# A minibinder at the tryptophan site of a Roseobacteraceae response regulator

An exposed tryptophan is the landmark of this site: a broad aromatic surface with serines and threonines along the neighbouring helix and a few acidic residues at the edges. The target is a response regulator from Roseobacteraceae, possibly one domain of the full protein. Response regulators are bacterial signalling proteins, typically switched by phosphorylation of an aspartate. Everything below, structures and binding effects alike, is computed; nothing has been measured.

Target sequence: MQITSSYDLNRVFRVLVVDDNAEFRTVLTKQLEKMGGCVESAGEASSFLSKFTTSIFDYDFCIIDLQLPDLYGDKIISWLRESEDYKVCSMPILIITGFPTELAADIRLDGLTTALLSKPYEYSDLKEKVSRLLKGHKRIH

Starting minibinder: SVLEVYKRVSEKYLRKFEEDSGDSRLTRFFSNVLERIFEQLVQKKSEEEVIELLDSKFSIVFKILKR

Backbone model:
């Protein structure tokens, strides 16, 4: 039996994705499901926030695109990080974007709580970023 | 009715948000978030459960976006 370097075989993770490109959301969903992920997605920031706030404890991390039709994605990141609720402000985030230079300068990329992946990307790079976010995340409840 | 409760609770939060931010575009964004929360709840919950949950769910998103 082969165990991937990223996960125990018995672990299922849950992720919330926001990106306005439906075809990309479909591809990304399939990639994440190959890793054992349970995926919910949104096409705009308002839908992302509604799902996030109704199910805060259900997600292990979020994937956020910077360019969204109703809000810049880095505003979402700032709102989450500025929250007084530890579960909200500590939510791991993977930024996936075709415009990595547009990330607001005050958002810090440590690879454990906040990471960035430029489009286009290889499946192996996605898998590595997801693995690091999941290993770095500690749920203190 | 569940719709009447939704209108009353959402108007409470929308008024507070507009007063705090003074930004009508951001208030419209917030209004859209509240509507989607309501839609999500009614798909999954009975009307009685929705009525019980609205204020607490709206409060969570209000606190996140208020900052």
């Amino acid at each position: 039996m082969q165990i991937t370097s990223s996960y125990d075989l018995n672990r299922v993770f849950r992720v919330l994705v926001v990106d306005d490109n439906a075809e990309f959301r479909t591809v990304l969903t399939k990639q994440l499901e190959k890793m054992g992920g349970c995926v919910e997605s949104a096409g705009e920031a308002s839908s992302f926030l509604s799902k996030f706030t109704t199910s805060i404890f259900d997600y292990d991390f979020c994937i956020i695109d910077l360019q969204l039709p109703d809000l810049y994605g880095d505003k979402i990141i700032s709102w989450l990080r500025e929250s007084e609720d530890y579960k909200v402000c500590s939510m791991p985030i993977l930024i996936i974007t075709g415009f990595p230079t547009e990330l607001a300068a005050d958002i810090r990329l440590d690879g454990l709580t906040t990471a960035l992946l430029s489009k286009p990307y290889e499946y192996s790079d996605l898998k590595e970023k997801v693995s690091r976010l999941l290993k770095g995340h500690k749920r203190i409840h | 009715s569940v719709l009447e409760v939704y209108k009353r609770v959402s108007e409470k939060y929308l008024r507070k948000f507009e007063e705090d931010s003074g930004d009508s575009r951001l208030t419209r964004f917030f209004s859209n978030v509240l509507e989607r929360i309501f839609e999500q709840l009614v798909q999954k919950k009975s009307e009685e459960e929705v009525i019980e949950l609205l204020d607490s769910k709206f409060s969570i998103v209000f606190k996140i976006l208020k900052r």

The tryptophan is Trp79 of the target. In the starting model, helix 2 of the binder lays Leu26, Phe29, Val33, Arg36, Ile37 and Gln40 along the site, and helix 3 adds Ile60, Val61, Ile64 and Leu65. Phe29 sits among the target's Ala45, Ser46, Leu49, Asp70, Leu71 and Trp79, while Arg36 pairs with the target's Glu44. Each mutant below is compared with the parent, the best design so far.

## 1. F29Y and R36E

Predicted effect of F29Y with R36E on target engagement: strongly reduced relative to the parent, which stays in place. The model no longer places either new side chain with confidence, so there are no new contacts to read. Phe29 had filled a mostly hydrophobic patch around the target's Leu49 and Trp79; Tyr29 brings a polar hydroxyl there, which may be part of the problem. R36E also gives up the salt bridge to the target's Glu44.

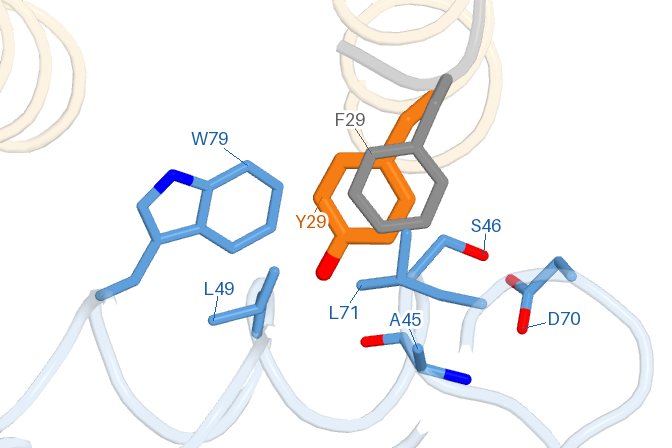
F29Y laid onto the parent's pose, with the old side chain in gray, the new one in orange and the target's Ala45, Ser46, Leu49, Asp70, Leu71 and Trp79 in blue. Throughout, dashed lines are the polar contacts of just the one model drawn; the discussion ignores those that don't recur across predictions.

## 2. R36D and L65F

Looking at R36D and L65F together, the predicted call is a large loss of binding, and the parent is kept. Arg36 had paired with the target's Glu44 and hydrogen-bonded to its Ser46 and Ser47. Asp36 only touches Ser50. Phe65 still packs on the target's Leu49 and Trp79 but loses the backbone hydrogen bond to Trp79. The likeliest reason is at position 36, where a short acid replaces a long base beside an acidic residue, though the pair is not separated.

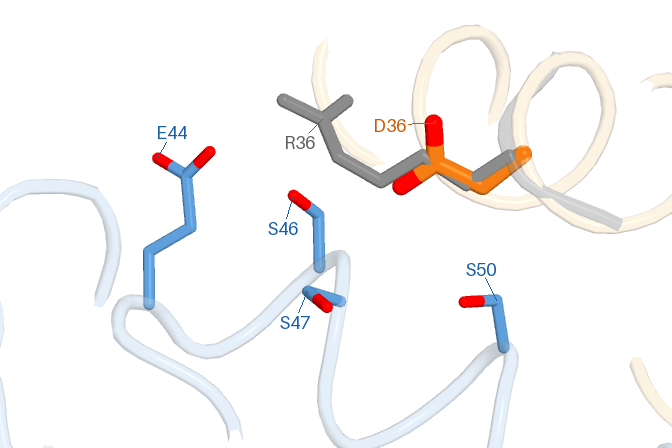
R36D beside the target's Glu44, Ser46, Ser47 and Ser50.

## 3. I37F and L65Y

For the I37F and L65Y mutant, the predicted affinity declines sharply; the parent remains. Ile37 had packed on the target's Ser50 and Thr54, and Leu65 on its Leu49 and Trp79. Neither replacement is placed with confidence. Both are bulkier than what they replace, so crowding is a reasonable guess, but the model cannot say which of them matters more.

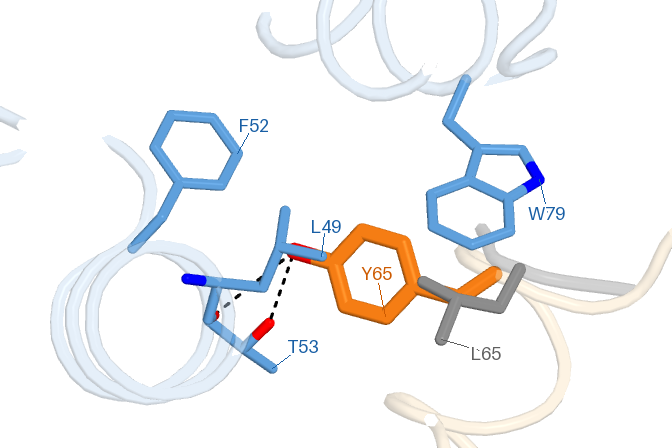
L65Y near the target's Leu49, Phe52, Thr53 and Trp79.

## 4. L65E and R67V

In terms of predicted binding, L65E with R67V is a large step backward from the parent, which is retained. Glu65 keeps no steady contact where Leu65 had packed on the target's Leu49 and Trp79. Arg67, in the loop after helix 3, had only marginal contact with Trp79 and Glu82, and Val67 has none. Leu26 and Phe29 also come away from Trp79. A charged side chain is probably a poor match for that hydrophobic surface.

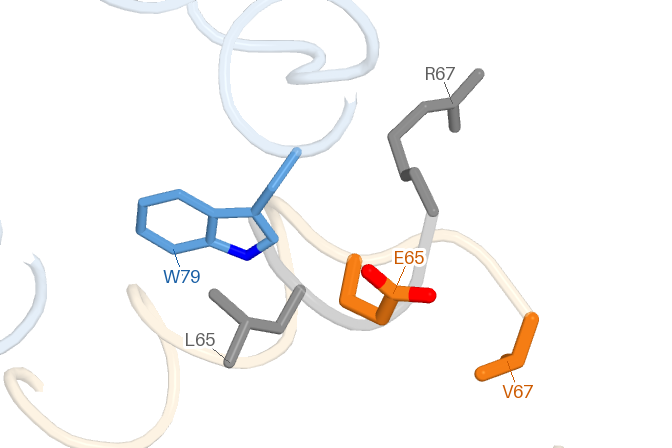
L65E and R67V at the target's Trp79, with the old binder laid onto the new pose.

## 5. N32K and R36E

The N32K and R36E mutant is predicted to bind more strongly than the parent, and it becomes the new parent. Asn32 had grazed the target's Ser46; Lys32 packs on it and forms a salt bridge with Glu44. Glu36 now lies near Glu44, a like-charge contact, but hydrogen-bonds to Ser46, Ser47 and Ser50. Those serine bonds may be what makes the acid acceptable here. Some contacts are lost elsewhere, including the Leu65 backbone hydrogen bond to Trp79.

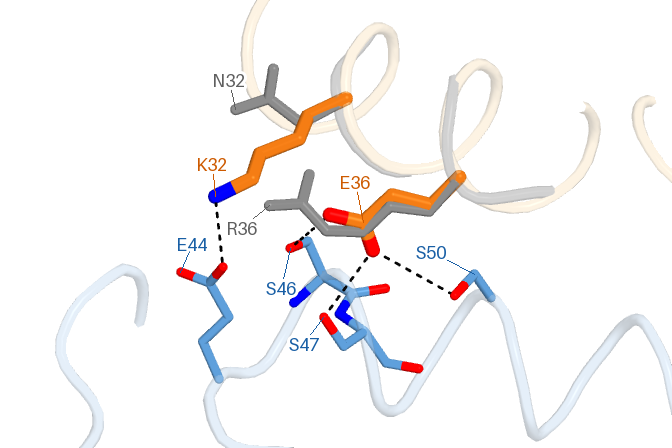
N32K and R36E facing the target's Glu44, Ser46, Ser47 and Ser50.

## 6. I60F and L65M

Predicted effect of I60F with L65M on target engagement: improved relative to the parent, so both mutations are carried forward with Lys32 and Glu36. Ile60 had packed only on the target's Thr53. Phe60 reaches Phe52, Thr53 and Val88, and its larger aromatic surface plausibly helps. Met65 keeps the packing on Trp79 and restores the backbone hydrogen bond. Phe29 also regains Asp70, and Ile37 regains Thr54. The two mutations are not tested apart.

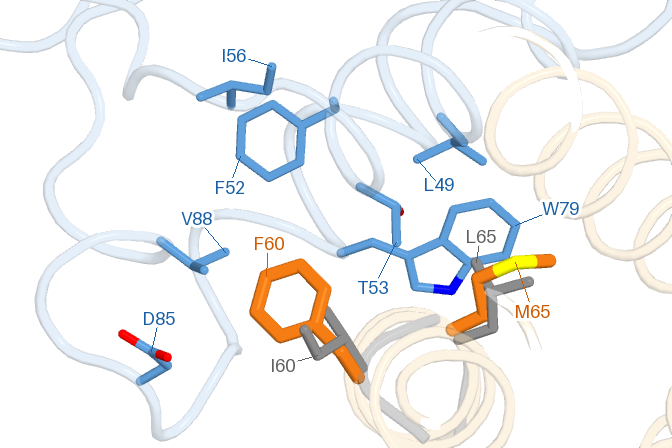
I60F and L65M with the target's Leu49, Phe52, Thr53, Ile56, Trp79, Asp85 and Val88.

## 7. K45L and R67K

Looking at K45L and R67K, the predicted call is a large reduction in binding, and the parent stays. Residue 45 has no steady target contact before or after. Arg67 had packed on the target's Glu82; Lys67 instead hydrogen-bonds to that residue's backbone. Away from the mutations, Glu36 loses its contacts with Ser46, and Gln40 loses its packing on Ser50. These shifts do not clearly explain so large a drop.

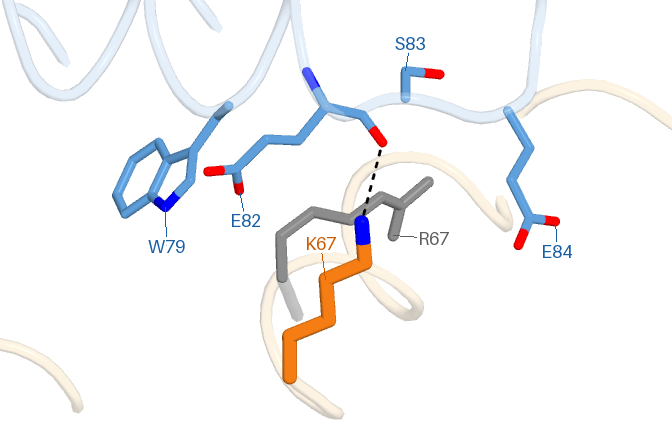
R67K near the target's Trp79, Glu82, Ser83 and Glu84.

## 8. V33P and F60I

For the V33P and F60I mutant, the predicted affinity falls sharply, and the parent is kept. Val33 had packed on the target's Ser46 and Leu49, and Phe60 on its Phe52, Thr53 and Val88. Neither new side chain has a reliable position in the model. Proline tends to disrupt helices, and position 33 lies within helix 2, so it is a likely contributor; F60I may add to the loss.

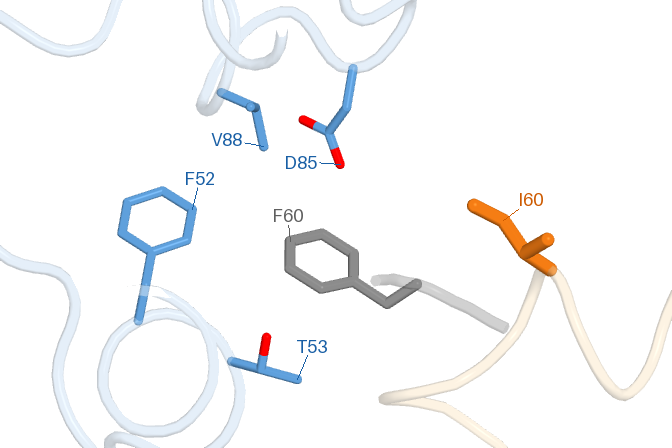
F60I laid onto the parent's pose, with the target's Phe52, Thr53, Asp85 and Val88.

## 9. R25D and R67M

In terms of predicted binding, R25D with R67M is neither a gain nor a loss relative to the parent, which stays. Residue 25 touches nothing steadily as either Arg or Asp. Met67 trades packing on the target's Glu82 for packing on Trp79, and Val33 gains Ser50. Swapping a charged contact for a hydrophobic one at this edge seems to be tolerated.

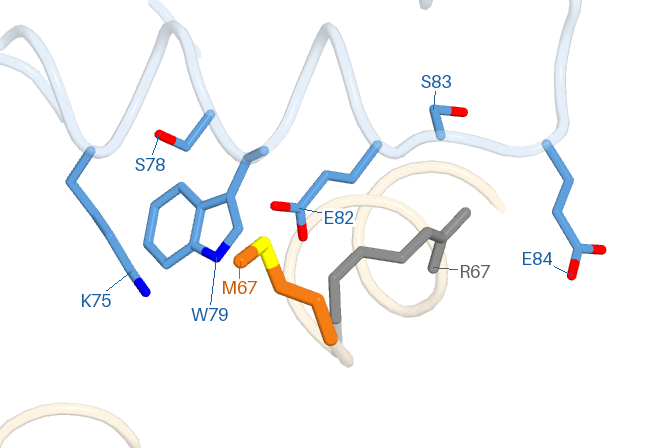
R67M near the target's Lys75, Ser78, Trp79, Glu82, Ser83 and Glu84.

## 10. R25Y and K32D

The R25Y and K32D mutant is predicted to bind about as strongly as the parent, which is not replaced. Tyr25 gains a hydrogen bond to the backbone of the target's Asp70. Asp32 loses the salt bridge with Glu44 and only grazes Ser46. The new bond may offset the lost one, but the mutations are not tested singly. Either way, the Lys32 salt bridge does not look indispensable.

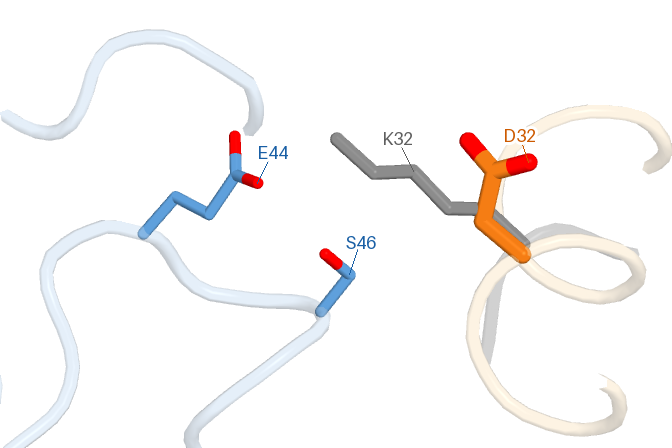
K32D beside the target's Glu44 and Ser46.

## 11. F29L and M65S

Predicted effect of F29L with M65S on target engagement: comparable to the parent, which remains. Leu29 keeps only Asp70 from the target residues Phe29 had covered, and Ser65 drops both its packing and its backbone hydrogen bond at Trp79. Phe60 moves onto Trp79, and Lys44 gains a hydrogen bond to the target's Ser55. Those gains may compensate in part, but the contacts alone do not explain why the prediction holds level.

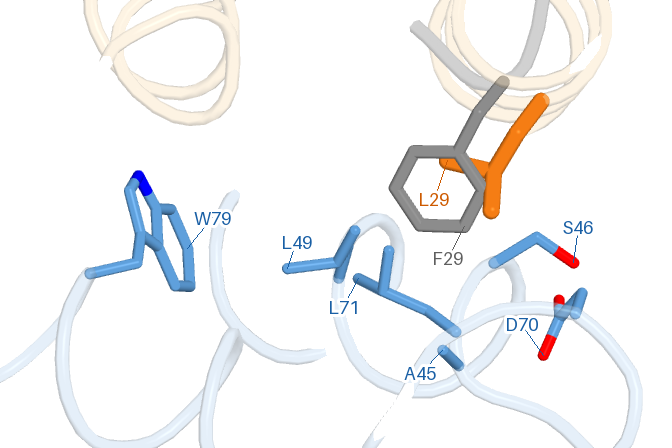
F29L among the target's Ala45, Ser46, Leu49, Asp70, Leu71 and Trp79.

## 12. F29R and L41H

Looking at F29R and L41H, the predicted call is a large reduction in binding; the parent stays. Phe29 had covered the patch around the target's Leu49 and Trp79, and Leu41 had packed on Thr54. Neither replacement is confidently positioned. Putting a positive charge where an aromatic ring sat on hydrophobic residues is a probable cause, though L41H cannot be excluded.

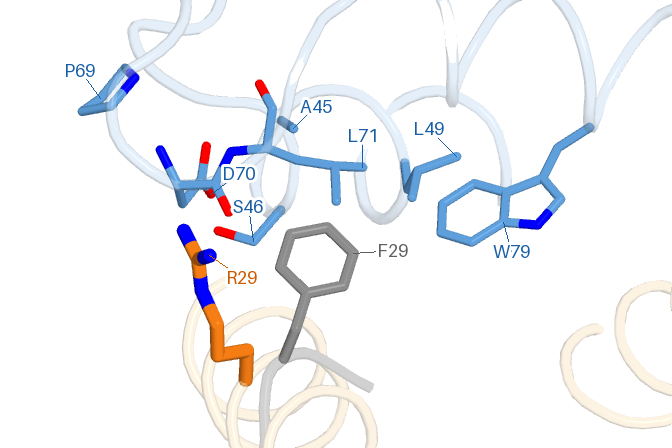
F29R laid onto the parent's pose, with the target's Ala45, Ser46, Leu49, Pro69, Asp70, Leu71 and Trp79.

## 13. I37V and K44F

For the I37V and K44F mutant, the predicted affinity drops sharply, leaving the parent in place. Ile37 had packed on the target's Ser50, Thr53 and Thr54. The smaller Val37 keeps Ser50, with a backbone hydrogen bond to it, but loses both threonines. Residue 44 makes no steady contact before or after. Glu36 also loses Ser46. Lost bulk at position 37 may contribute, but it seems a small change for so large an effect.

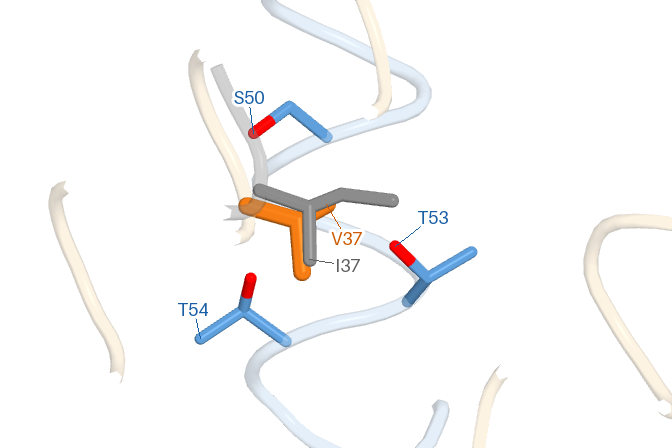
I37V near the target's Ser50, Thr53 and Thr54.

## 14. L26F and K32R

In terms of predicted binding, L26F with K32R is level with the parent, which is kept. Leu26 had packed on the target's Trp79; Phe26 keeps that contact and adds Leu71 and Lys75. Arg32 preserves both the salt bridge with Glu44 and the packing on Ser46, as expected from its matching charge. The additional aromatic contacts bring no predicted gain.

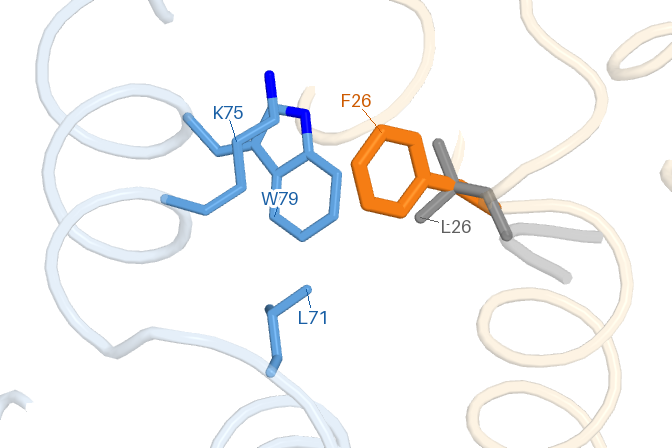
L26F with the target's Leu71, Lys75 and Trp79.

## 15. R25Y and M65L

The R25Y and M65L mutant is predicted to bind less strongly than the parent, which stays. Tyr25 again hydrogen-bonds to the backbone of the target's Asp70. Leu65 still packs on Trp79 but lacks Met65's backbone hydrogen bond, and Glu36 loses its hydrogen bonds to Ser46 and the Ser47 backbone. R25Y was also present in a mutant that held level, so suspicion leans towards M65L, but the partners differ.

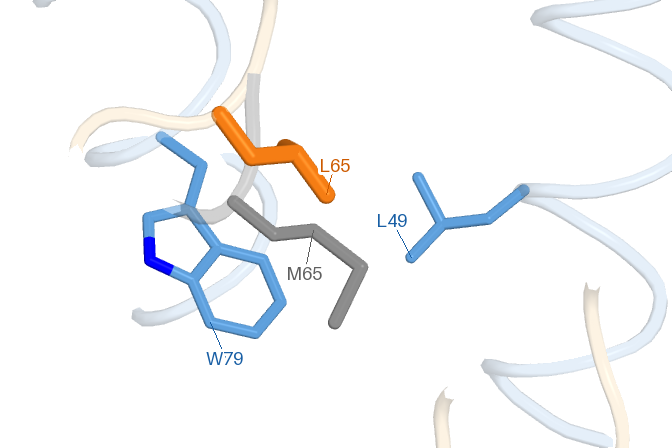
M65L near the target's Leu49 and Trp79.

## 16. F29Y and E36N

Predicted effect of F29Y with E36N on target engagement: strongly reduced relative to the parent, which is retained. Tyr29 hydrogen-bonds to the target's Asp70 and the Ser46 backbone, but loses Ala45, Leu49 and Trp79. Asn36 only grazes the serines that Glu36 had hydrogen-bonded. New polar contacts at position 29 apparently do not repay the lost hydrophobic ones, with E36N a possible second cost.

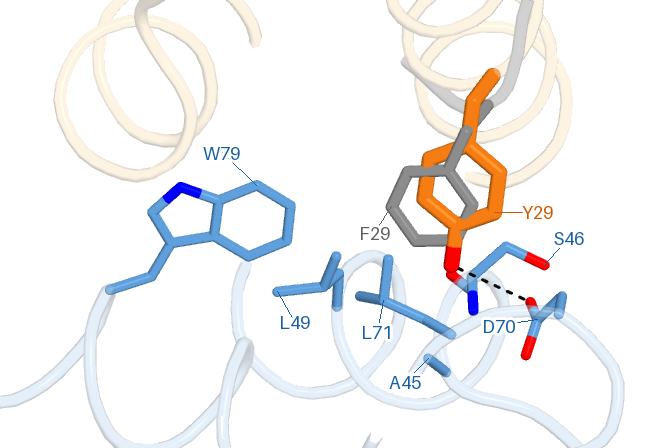
F29Y among the target's Ala45, Ser46, Leu49, Asp70, Leu71 and Trp79.

## 17. I37D and K44E

Looking at I37D and K44E, the predicted call is a large loss of binding, and the parent remains. Asp37 holds none of Ile37's contacts with the target's Ser50, Thr53 and Thr54, while residue 44 again touches nothing steadily. Val33 picks up Ser50, but Glu36 loses Ser46. Replacing a hydrophobic side chain with a charged one is the likely reason.

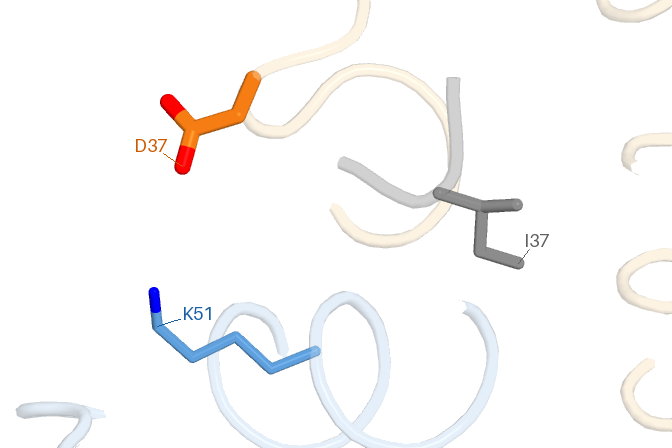
I37D near the target's Lys51, with the old binder laid onto the new pose.

## 18. F29L and E36A

For the F29L and E36A mutant, the predicted affinity declines, and the parent is kept. Leu29 holds the target's Ser46, Asp70 and Leu71 but loses Ala45, Leu49 and Trp79. Ala36 cannot hydrogen-bond through its side chain and barely meets Ser50. F29L also appeared in a mutant that held level, so the loss of Glu36 may matter here, although that mutant had a different partner mutation.

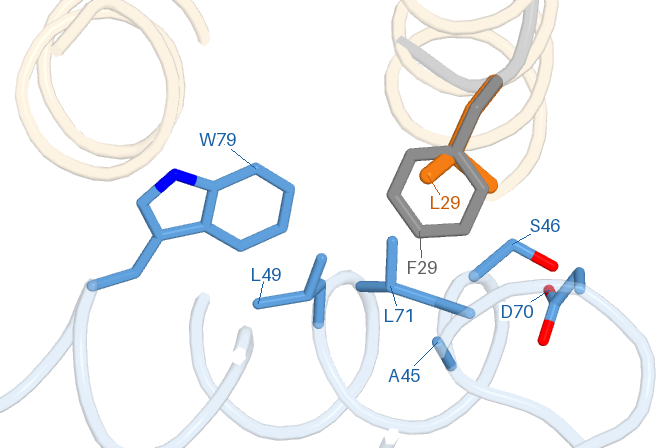
F29L among the target's Ala45, Ser46, Leu49, Asp70, Leu71 and Trp79.

## The best design

The best predicted design carries N32K, R36E, I60F and L65M.

Final minibinder: SVLEVYKRVSEKYLRKFEEDSGDSRLTRFFSKVLEEIFEQLVQKKSEEEVIELLDSKFSFVFKIMKR

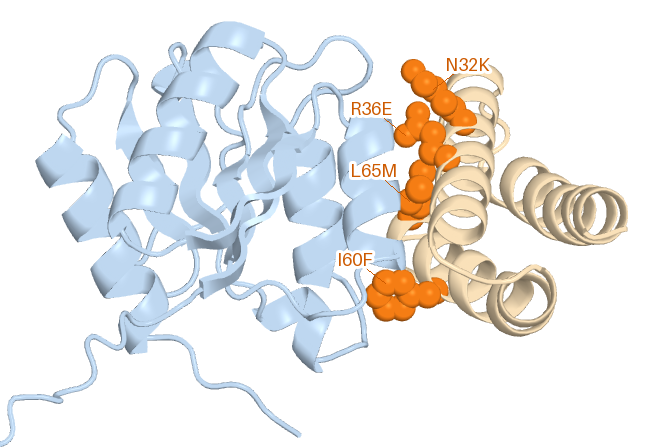
The whole final complex, with the target in pale blue, the binder in pale orange and the side chains that differ from the start as orange spheres.

## What this target wants from a binder

The predictions favor a hydrophobic helix 2 face against the target's Trp79, Leu49 and Leu71. Position 29 is central: Phe is the best choice seen, Leu gives mixed results, and Tyr and Arg appear only in mutants with large losses. Position 26 accepts Leu or Phe. Position 37 favors Ile, since Phe, Val and Asp all coincide with large losses, though always with a partner mutation.

Beside the target's serines, position 36 favors Glu, which can hydrogen-bond to Ser46, Ser47 and Ser50. It did well when it arrived with Lys32, but not when it came with F29Y. Asp, Asn and Ala all accompany losses. At position 32, a positive charge suits the target's Glu44 but seems optional.

On helix 3, Phe60 is favored for its reach to Phe52, Thr53 and Val88. Met65 looks like the safest choice near Trp79; Ser65 held level once, while Phe, Tyr and Glu came with large losses. The edge positions 25 and 67 appear more forgiving.

The predictions advise against charge at positions 29, 37 and 65, and against proline within helix 2. Because the mutations came in pairs, each of these is a lead to test singly, not a settled rule.